Fitting a minibinder to a mixed polar and hydrophobic site

This site poses a problem in mixed chemistry. Nonpolar side chains on its helices lie beside arginines, a lysine and loops rich in hydroxyls and exposed backbone. A binder has to cover the nonpolar surface without leaving polar groups buried and unpaired.

The target is the phosphatase-like domain-containing, beta-lactamase hydrolase-like protein from Alteromonadaceae: MELKQLDDFVYVSGQINKEHVARLAEMGFGHIVCNRPDGEVEDQPGYEQIASEADKYGMSCLYVPIVSSDITATHIRTMSHALKTSKLTLIYCRSGNRSTIMWALCSVAAGEPVDEVIKRARNAGFDVSKALSPFSS

The starting design is an 87-residue minibinder that meets it mainly through two helices: EEEEEEEEEEEDYLKLLNYMKNIMELYFENFDFDKNKTPQEKFDNFFDLAKSLYFADDDDDDDDDEFFESNREDFYKLFLIELKKKQ

The two are predicted to dock like this:
Amino acid sequence: MELKQLDDFVYVSGQINKEHVARLAEMGFGHIVCNRPDGEVEDQPGYEQIASEADKYGMSCLYVPIVSSDITATHIRTMSHALKTSKLTLIYCRSGNRSTIMWALCSVAAGEPVDEVIKRARNAGFDVSKALSPFSS
Amino acid sequence: EEEEEEEEEEEDYLKLLNYMKNIMELYFENFDFDKNKTPQEKFDNFFDLAKSLYFADDDDDDDDDEFFESNREDFYKLFLIELKKKQ
Repeated sequence: MELKQLDDFVYVSGQINKEHVARLAEMGFGHIVCNRPDGEVEDQPGYEQIASEADKYGMSCLYVPIVSSDITATHIRTMSHALKTSKLTLIYCRSGNRSTIMWALCSVAAGEPVDEVIKRARNAGFDVSKALSPFSS
Repeated sequence: EEEEEEEEEEEDYLKLLNYMKNIMELYFENFDFDKNKTPQEKFDNFFDLAKSLYFADDDDDDDDDEFFESNREDFYKLFLIELKKKQ
């Protein structure tokens, strides 16, 4: 499990499994947001499997599945609500790219400077500069 | 054979068209706040956003975005129509 930090409270990763949930709990995480639709690949751990495991540790979970070709304003609003917490939060999809883009759009929509959001994503290994073109000068 | 290819191409275009309409709504609701930008500048920003989201699934085997780019002018015309509705 390779965690990449996006901001003070939000970390991103690729797909996680039940053993990773136990480690996240030990690290003090309190919230997980799944951005990967169930069934993308045959052997994919399902959201309910992850959420059931997280519940054992008192962690909350939300399912905000993102299909890149079907992103809507509702997805942005739902993700924004999912990220309104003071808990350490893991967001994940297949590789973390979709999750990072969603985090970036939510962050800029909430007033974070575009330059800082791009820099934080790049430090985590993701390029969100084109997704944030509407906010760039 | 040719009939099946034409139906598949039309279906792919309709999916892209529906996607672009959804992202236009996203753009106009949340990201169209700079009144100093020209319609072309707004479209260029919208198009970059839409393209980034369309290819966000980390498919390293995506060859190119020619399908997306070859429809750019059609989407610009659609964008202008939708932009006028918001004014």

All structures and outcomes here are model predictions, with no experimental check. Every change is to the binder, and each round is compared with the baseline, the best design up to that point.

Round 1 makes N22H in helix 1 and L53H in helix 2. N22 rests on target T72, and L53 on target I71. The result is a predicted loss, and the starting design stays. The variant has no reliable pose. A polar ring may suit I71 less well than leucine does, but the two changes cannot be separated.

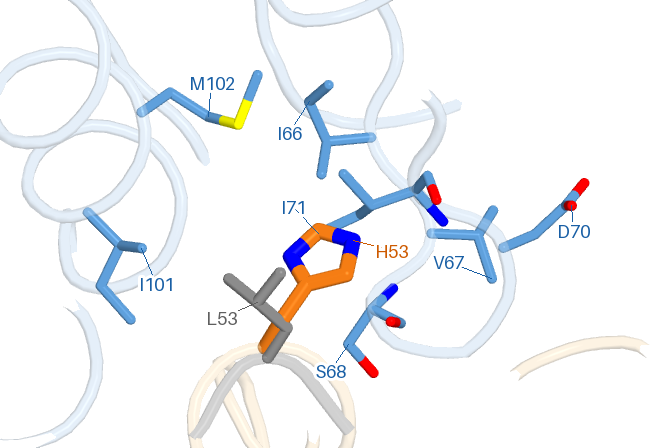
L53H, overlaid on the earlier pose, near target S68, D70, I71 and I101, with the old side chain gray, the new one orange and target residues blue. Dashes in these pictures mark polar contacts in a single prediction; a bond that most other predictions lack is treated as absent in the text.

Round 2 tries N45K in helix 2, where the asparagine lies against target S133 and P134. Predicted affinity rises, and K45 enters the baseline. Lysine keeps both contacts and adds hydrogen bonds to the backbone of target S133 and S136, probably because its longer chain brings an amine within reach of the carbonyls.

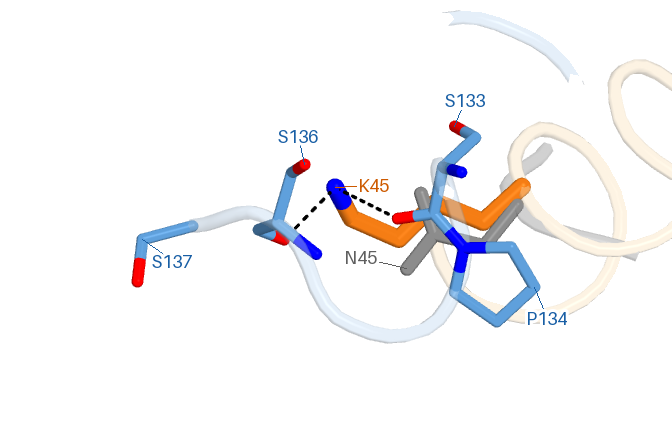
N45K with target S133, P134 and S136.

Round 3 pairs K45H with D48E. K45 makes the bonds just described, and D48 packs against and hydrogen bonds to target S133. The prediction is level, so neither is kept. H45 only grazes target P134, E48 packs on it, and the pose shifts. New contacts from binder N30 and F31 to target A109 and V108 may offset the lost bonds.

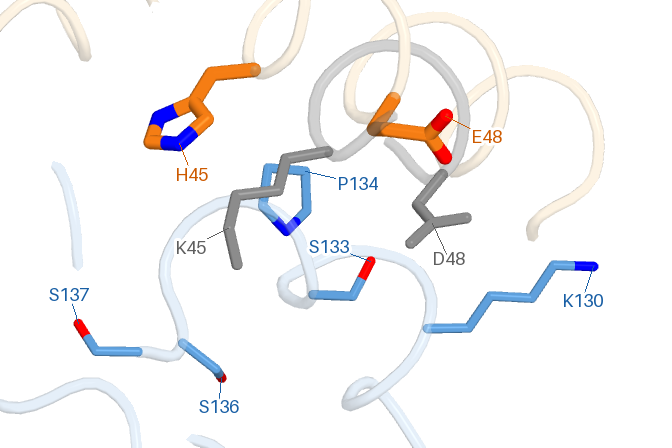
K45H and D48E with target K130, S133, P134 and S136.

Round 4 makes L26I in helix 1, where leucine covers target T72, A73 and I76. This variant is superior by the score and becomes the baseline. Isoleucine holds those contacts and also reaches target I71. Branching nearer the backbone seems to fit this patch better at the same volume.

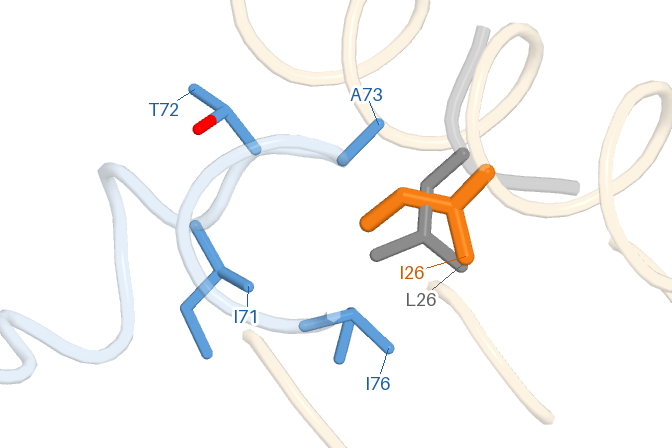
L26I with target I71, T72, A73 and I76.

Round 5 introduces N18K at a helix 1 position with no stable target contact. Predicted affinity holds steady, and N18 stays. The lysine finds no partner either.

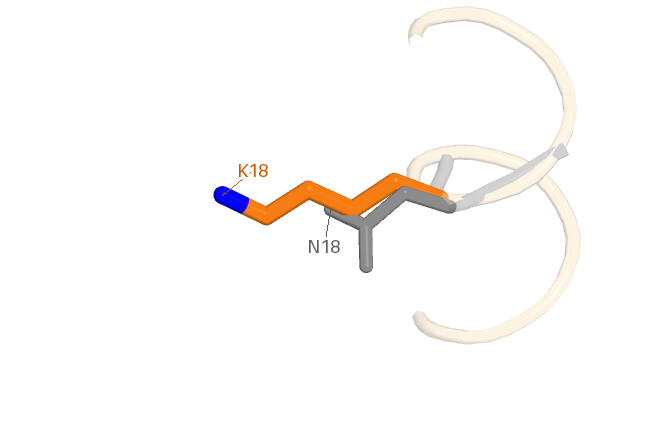
N18K, with no target residue near enough to draw.

Round 6 combines E25K and Y27W. E25 touches target A73, and Y27 touches target P134. A large predicted loss follows, and both are dropped. No dependable pose emerges. The reversed charge may be unwelcome near target R77, or the indole too bulky, but neither idea is tested alone.

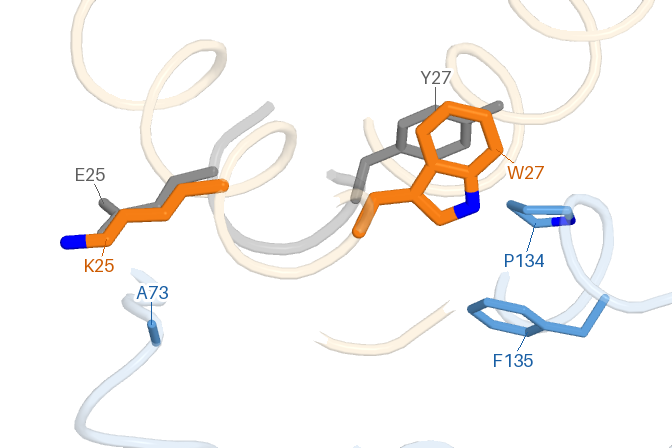
Y27W and E25K with target A73, P134 and F135.

Round 7 removes a hydroxyl with Y54F. Y54 packs on target S69 and hydrogen bonds through its backbone to target S68. The variant is inferior by the score, so tyrosine remains. F54 keeps both interactions, while binder K45 loses its bond to target S133 and L53 gains target L105. The local contacts do not explain the result.

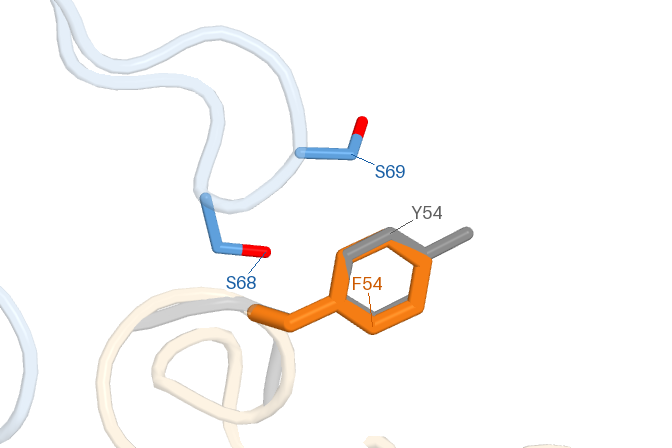
Y54F with target S68 and S69.

Round 8 tries D48S. The aspartate now touches target K130 and S133 and hydrogen bonds to the latter. There is no clear predicted difference, and the baseline stands. Serine sits on target P134, while binder N30 and F31 gain contacts around target V108 and A109 and others lapse. The carboxylate appears dispensable.

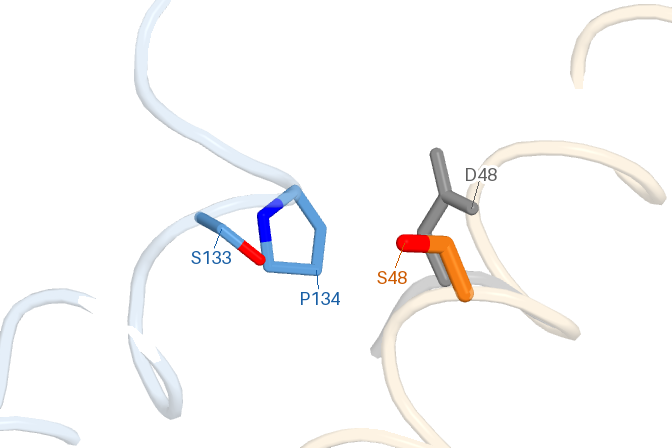
D48S with target S133 and P134, the old binder overlaid on the new pose.

Round 9 makes I26V, shortening the side chain that spans target I71, T72, A73 and I76. Predicted affinity falls, and I26 is retained. Valine misses I71, the contact that leucine also lacked. This position seems to need both the early branch and the extra carbon of isoleucine.

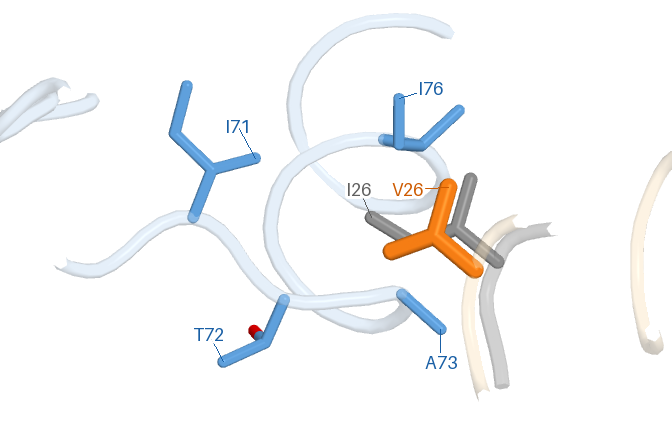
I26V with target I71, T72, A73 and I76.

Round 10 tests N30M in helix 1, where asparagine just brushes target F135. The score is much the same, and the change is not kept. Methionine packs on target L105 and F135, but the cost of ordering a flexible chain may cancel the benefit.

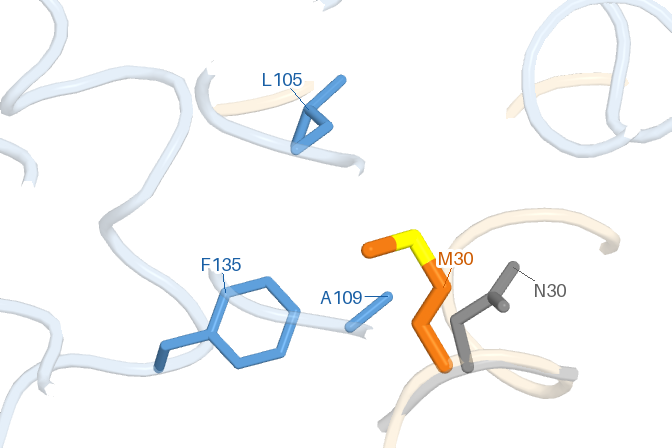
N30M with target L105, A109 and F135.

Round 11 brings together E25D, Y27N and F31L. The old residues touch target A73, P134, and both P134 and F135, respectively. The variant is far inferior by the score and is set aside. D25 loses steady contact, N27 hardly reaches P134, and L31 keeps only F135. Stripping two aromatic rings from this nonpolar patch is a plausible cause, though the blame cannot be divided among the changes.

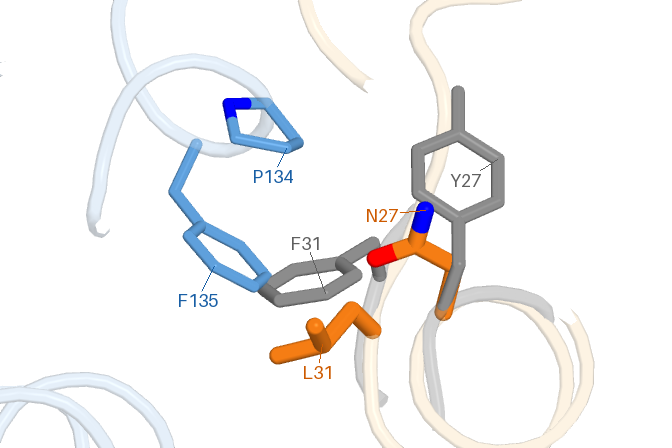
F31L and Y27N with target P134 and F135.

Round 12 makes K45P and L49N. K45 bonds to the target backbone at S133 and S136, and L49 lies on target A131 and P134. Predicted affinity falls sharply, leaving the baseline as it was. The pose is uncertain. Proline could disrupt helix 2, and asparagine would put an amide against nonpolar surface, so either could be responsible.

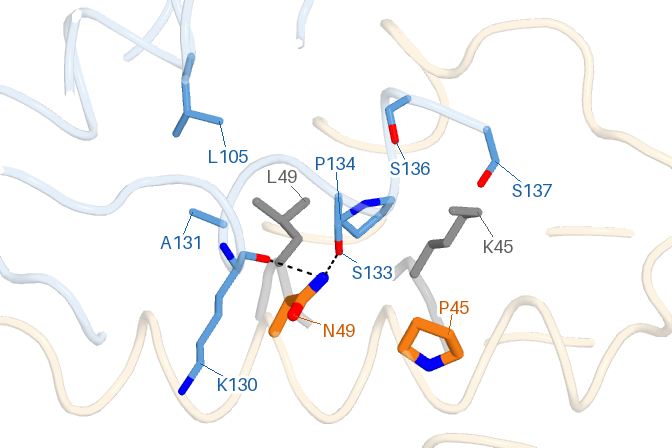
L49N and K45P with target A131, S133, P134 and S136.

Round 13 joins Y54F to D57S. Y54 meets target S68 and S69, while D57 touches S68 and forms a salt bridge with target R98, close to the like charge of target E40. The outcome is a predicted tie, and neither is carried forward. The pose shifts, F54 loses steady contact, and S57 only skims S68. Since Y54F alone was a predicted loss, D57S may compensate, perhaps by easing repulsion from E40 or by allowing the shift.

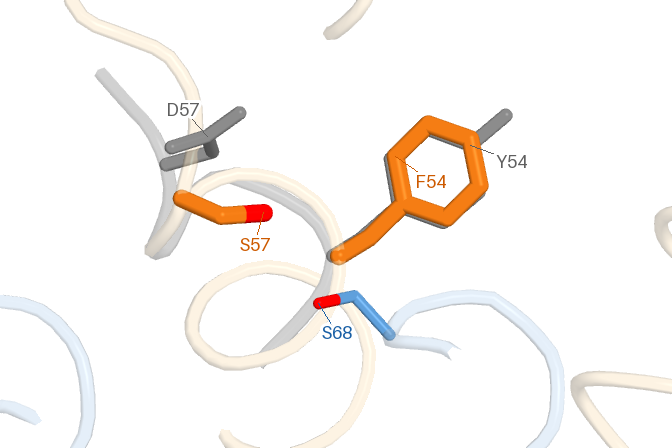
D57S and Y54F with target S68, the old binder overlaid on the new pose.

Round 14 applies N22I and L49I, replacing residues that rest on target T72 and on target A131 and P134, respectively. The predicted loss is large, and both are discarded. No trustworthy pose is found. Isoleucine may be too nonpolar for position 22 or the wrong shape for 49. Both positions have been changed only alongside others, so the cause stays open.

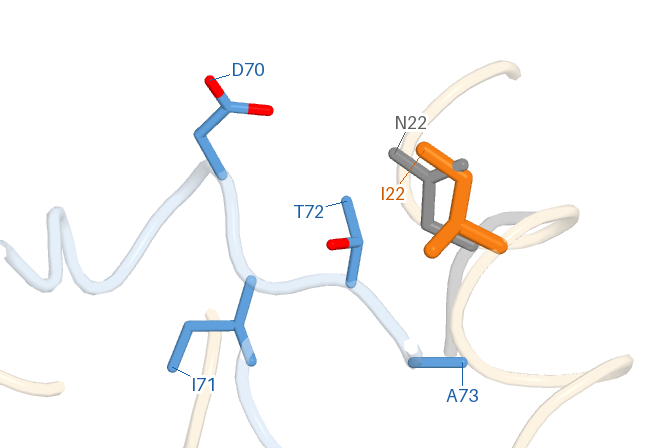
N22I, overlaid on the earlier pose, with target D70, I71, T72 and A73.

Round 15 makes Y19S and N30F. Y19 leans on target S69, and N30 has only its slight touch on target F135. The pair gives a predicted gain and joins the baseline. S19 hydrogen bonds to the backbone of S69, and F30 covers target A73, I76 and A109. Binder N22 gains a bond to target D70, while Y27 and F31 give up target P134 and pick up F135 and V108, respectively. A rigid ring may fill the space at 30 better than methionine did, but the serine could equally contribute.

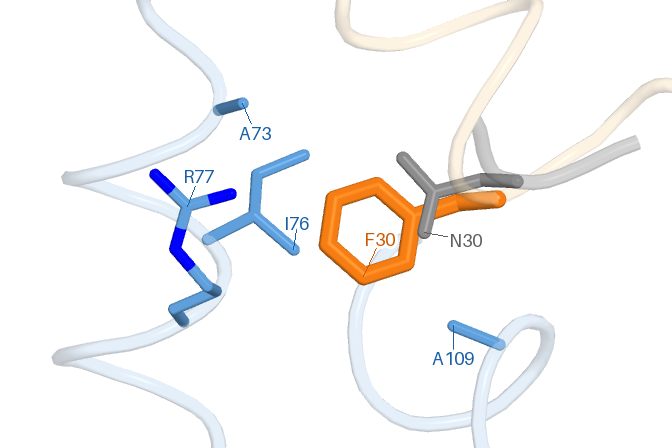
N30F with target A73, I76, R77 and A109.

Round 16 tries D48I with S52A. In this baseline D48 lies on target P134, and S52 packs on target A131 and hydrogen bonds to its backbone. Predicted affinity rises, and both are adopted. I48 stays on P134, and A52 contacts target K130 and A131, although binder D57 loses its hydrogen bonds to target S68. Nonpolar side chains probably cost less to bury here, and alanine favors a helix. Neither change is isolated.

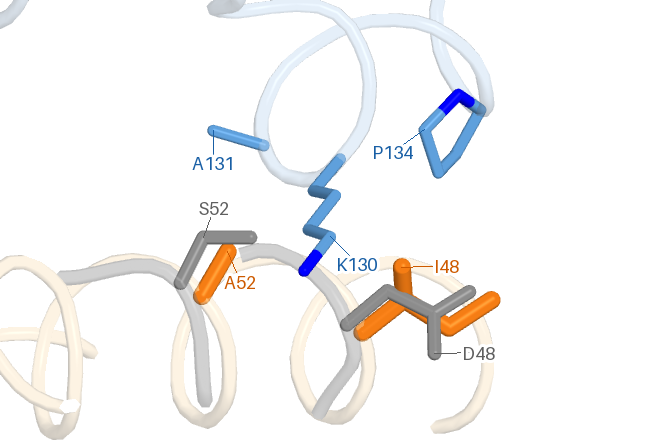
S52A and D48I with target K130, A131 and P134.

Round 17 makes E11L, at a helix 1 position with no lasting target contact. The score is essentially unmoved, so E11 stays. Leucine makes no steady contact either, though binder D57 regains a bond to target S68.

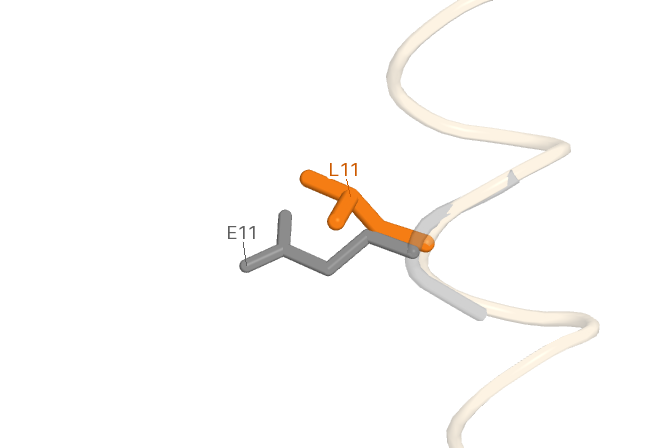
E11L, with no target residue within drawing range.

Round 18 combines E1S, M20V and F46M, in the N-terminal loop, helix 1 and helix 2. None of the old residues holds a target contact. The variant is superior by the score, and all three are kept. The new residues also stay off the target, but binder N18 now hydrogen bonds to target D70, and the L53 backbone to target S68. Repacking within the binder may adjust the helices, although the contacts offer no direct explanation.

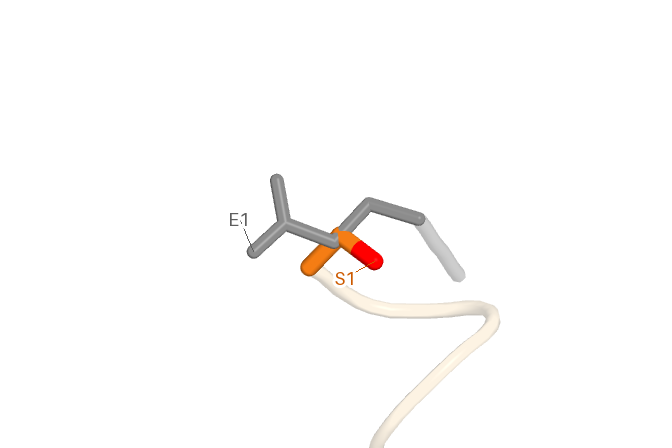
E1S, with no target residue close enough to show.

That variant is the best overall, far superior to the start by the score, with a confidently predicted interface. It carries E1S, Y19S, M20V, L26I, N30F, N45K, F46M, D48I and S52A: SEEEEEEEEEEDYLKLLNSVKNIMEIYFEFFDFDKNKTPQEKFDKMFILAKALYFADDDDDDDDDEFFESNREDFYKLFLIELKKKQ

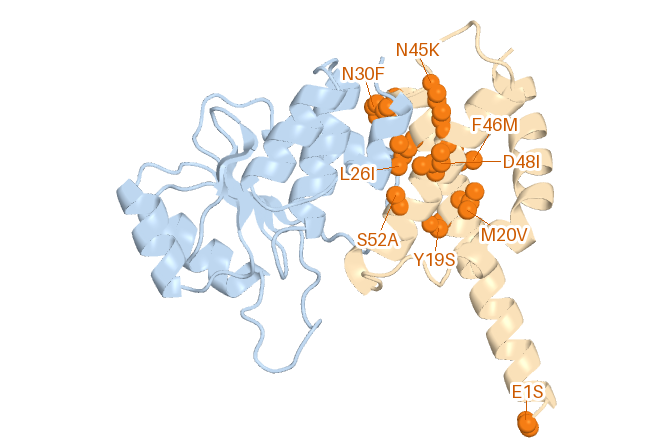
The final complex, with the target pale blue, the binder pale orange and side chains that differ from the start as orange spheres.

For this target, the predictions favor a hydrophobic center with a polar rim. On helix 1, isoleucine at 26 fits target I71 through I76 better than leucine or valine. Binder F30 extends that cover to target A109, while Y27, F31 and the loop residue F33 gather around target F135. On helix 2, I48, L49 and A52 supply nonpolar surface for target K130, A131, P134 and F135, and L53 covers target I71. Lysine is favored over asparagine at 45, although in the final model it packs on target P134 and F135 without its earlier hydrogen bonds.

At the rim, the favored design uses small polar side chains at 18, 19 and 22 to bond to target S69 and D70, and keeps tyrosine at 54. Binder E29 and D57 pair with target R77 and R98, though neither salt bridge is shown to be essential. The predictions argue against shortening I26 or making Y54F alone. Less certainly, because the changes came in groups, they discourage giving up the aromatic rings at 27 and 31, adding bulk at 27 or positive charge at 25, putting proline at 45, and replacing N22, L49 or L53.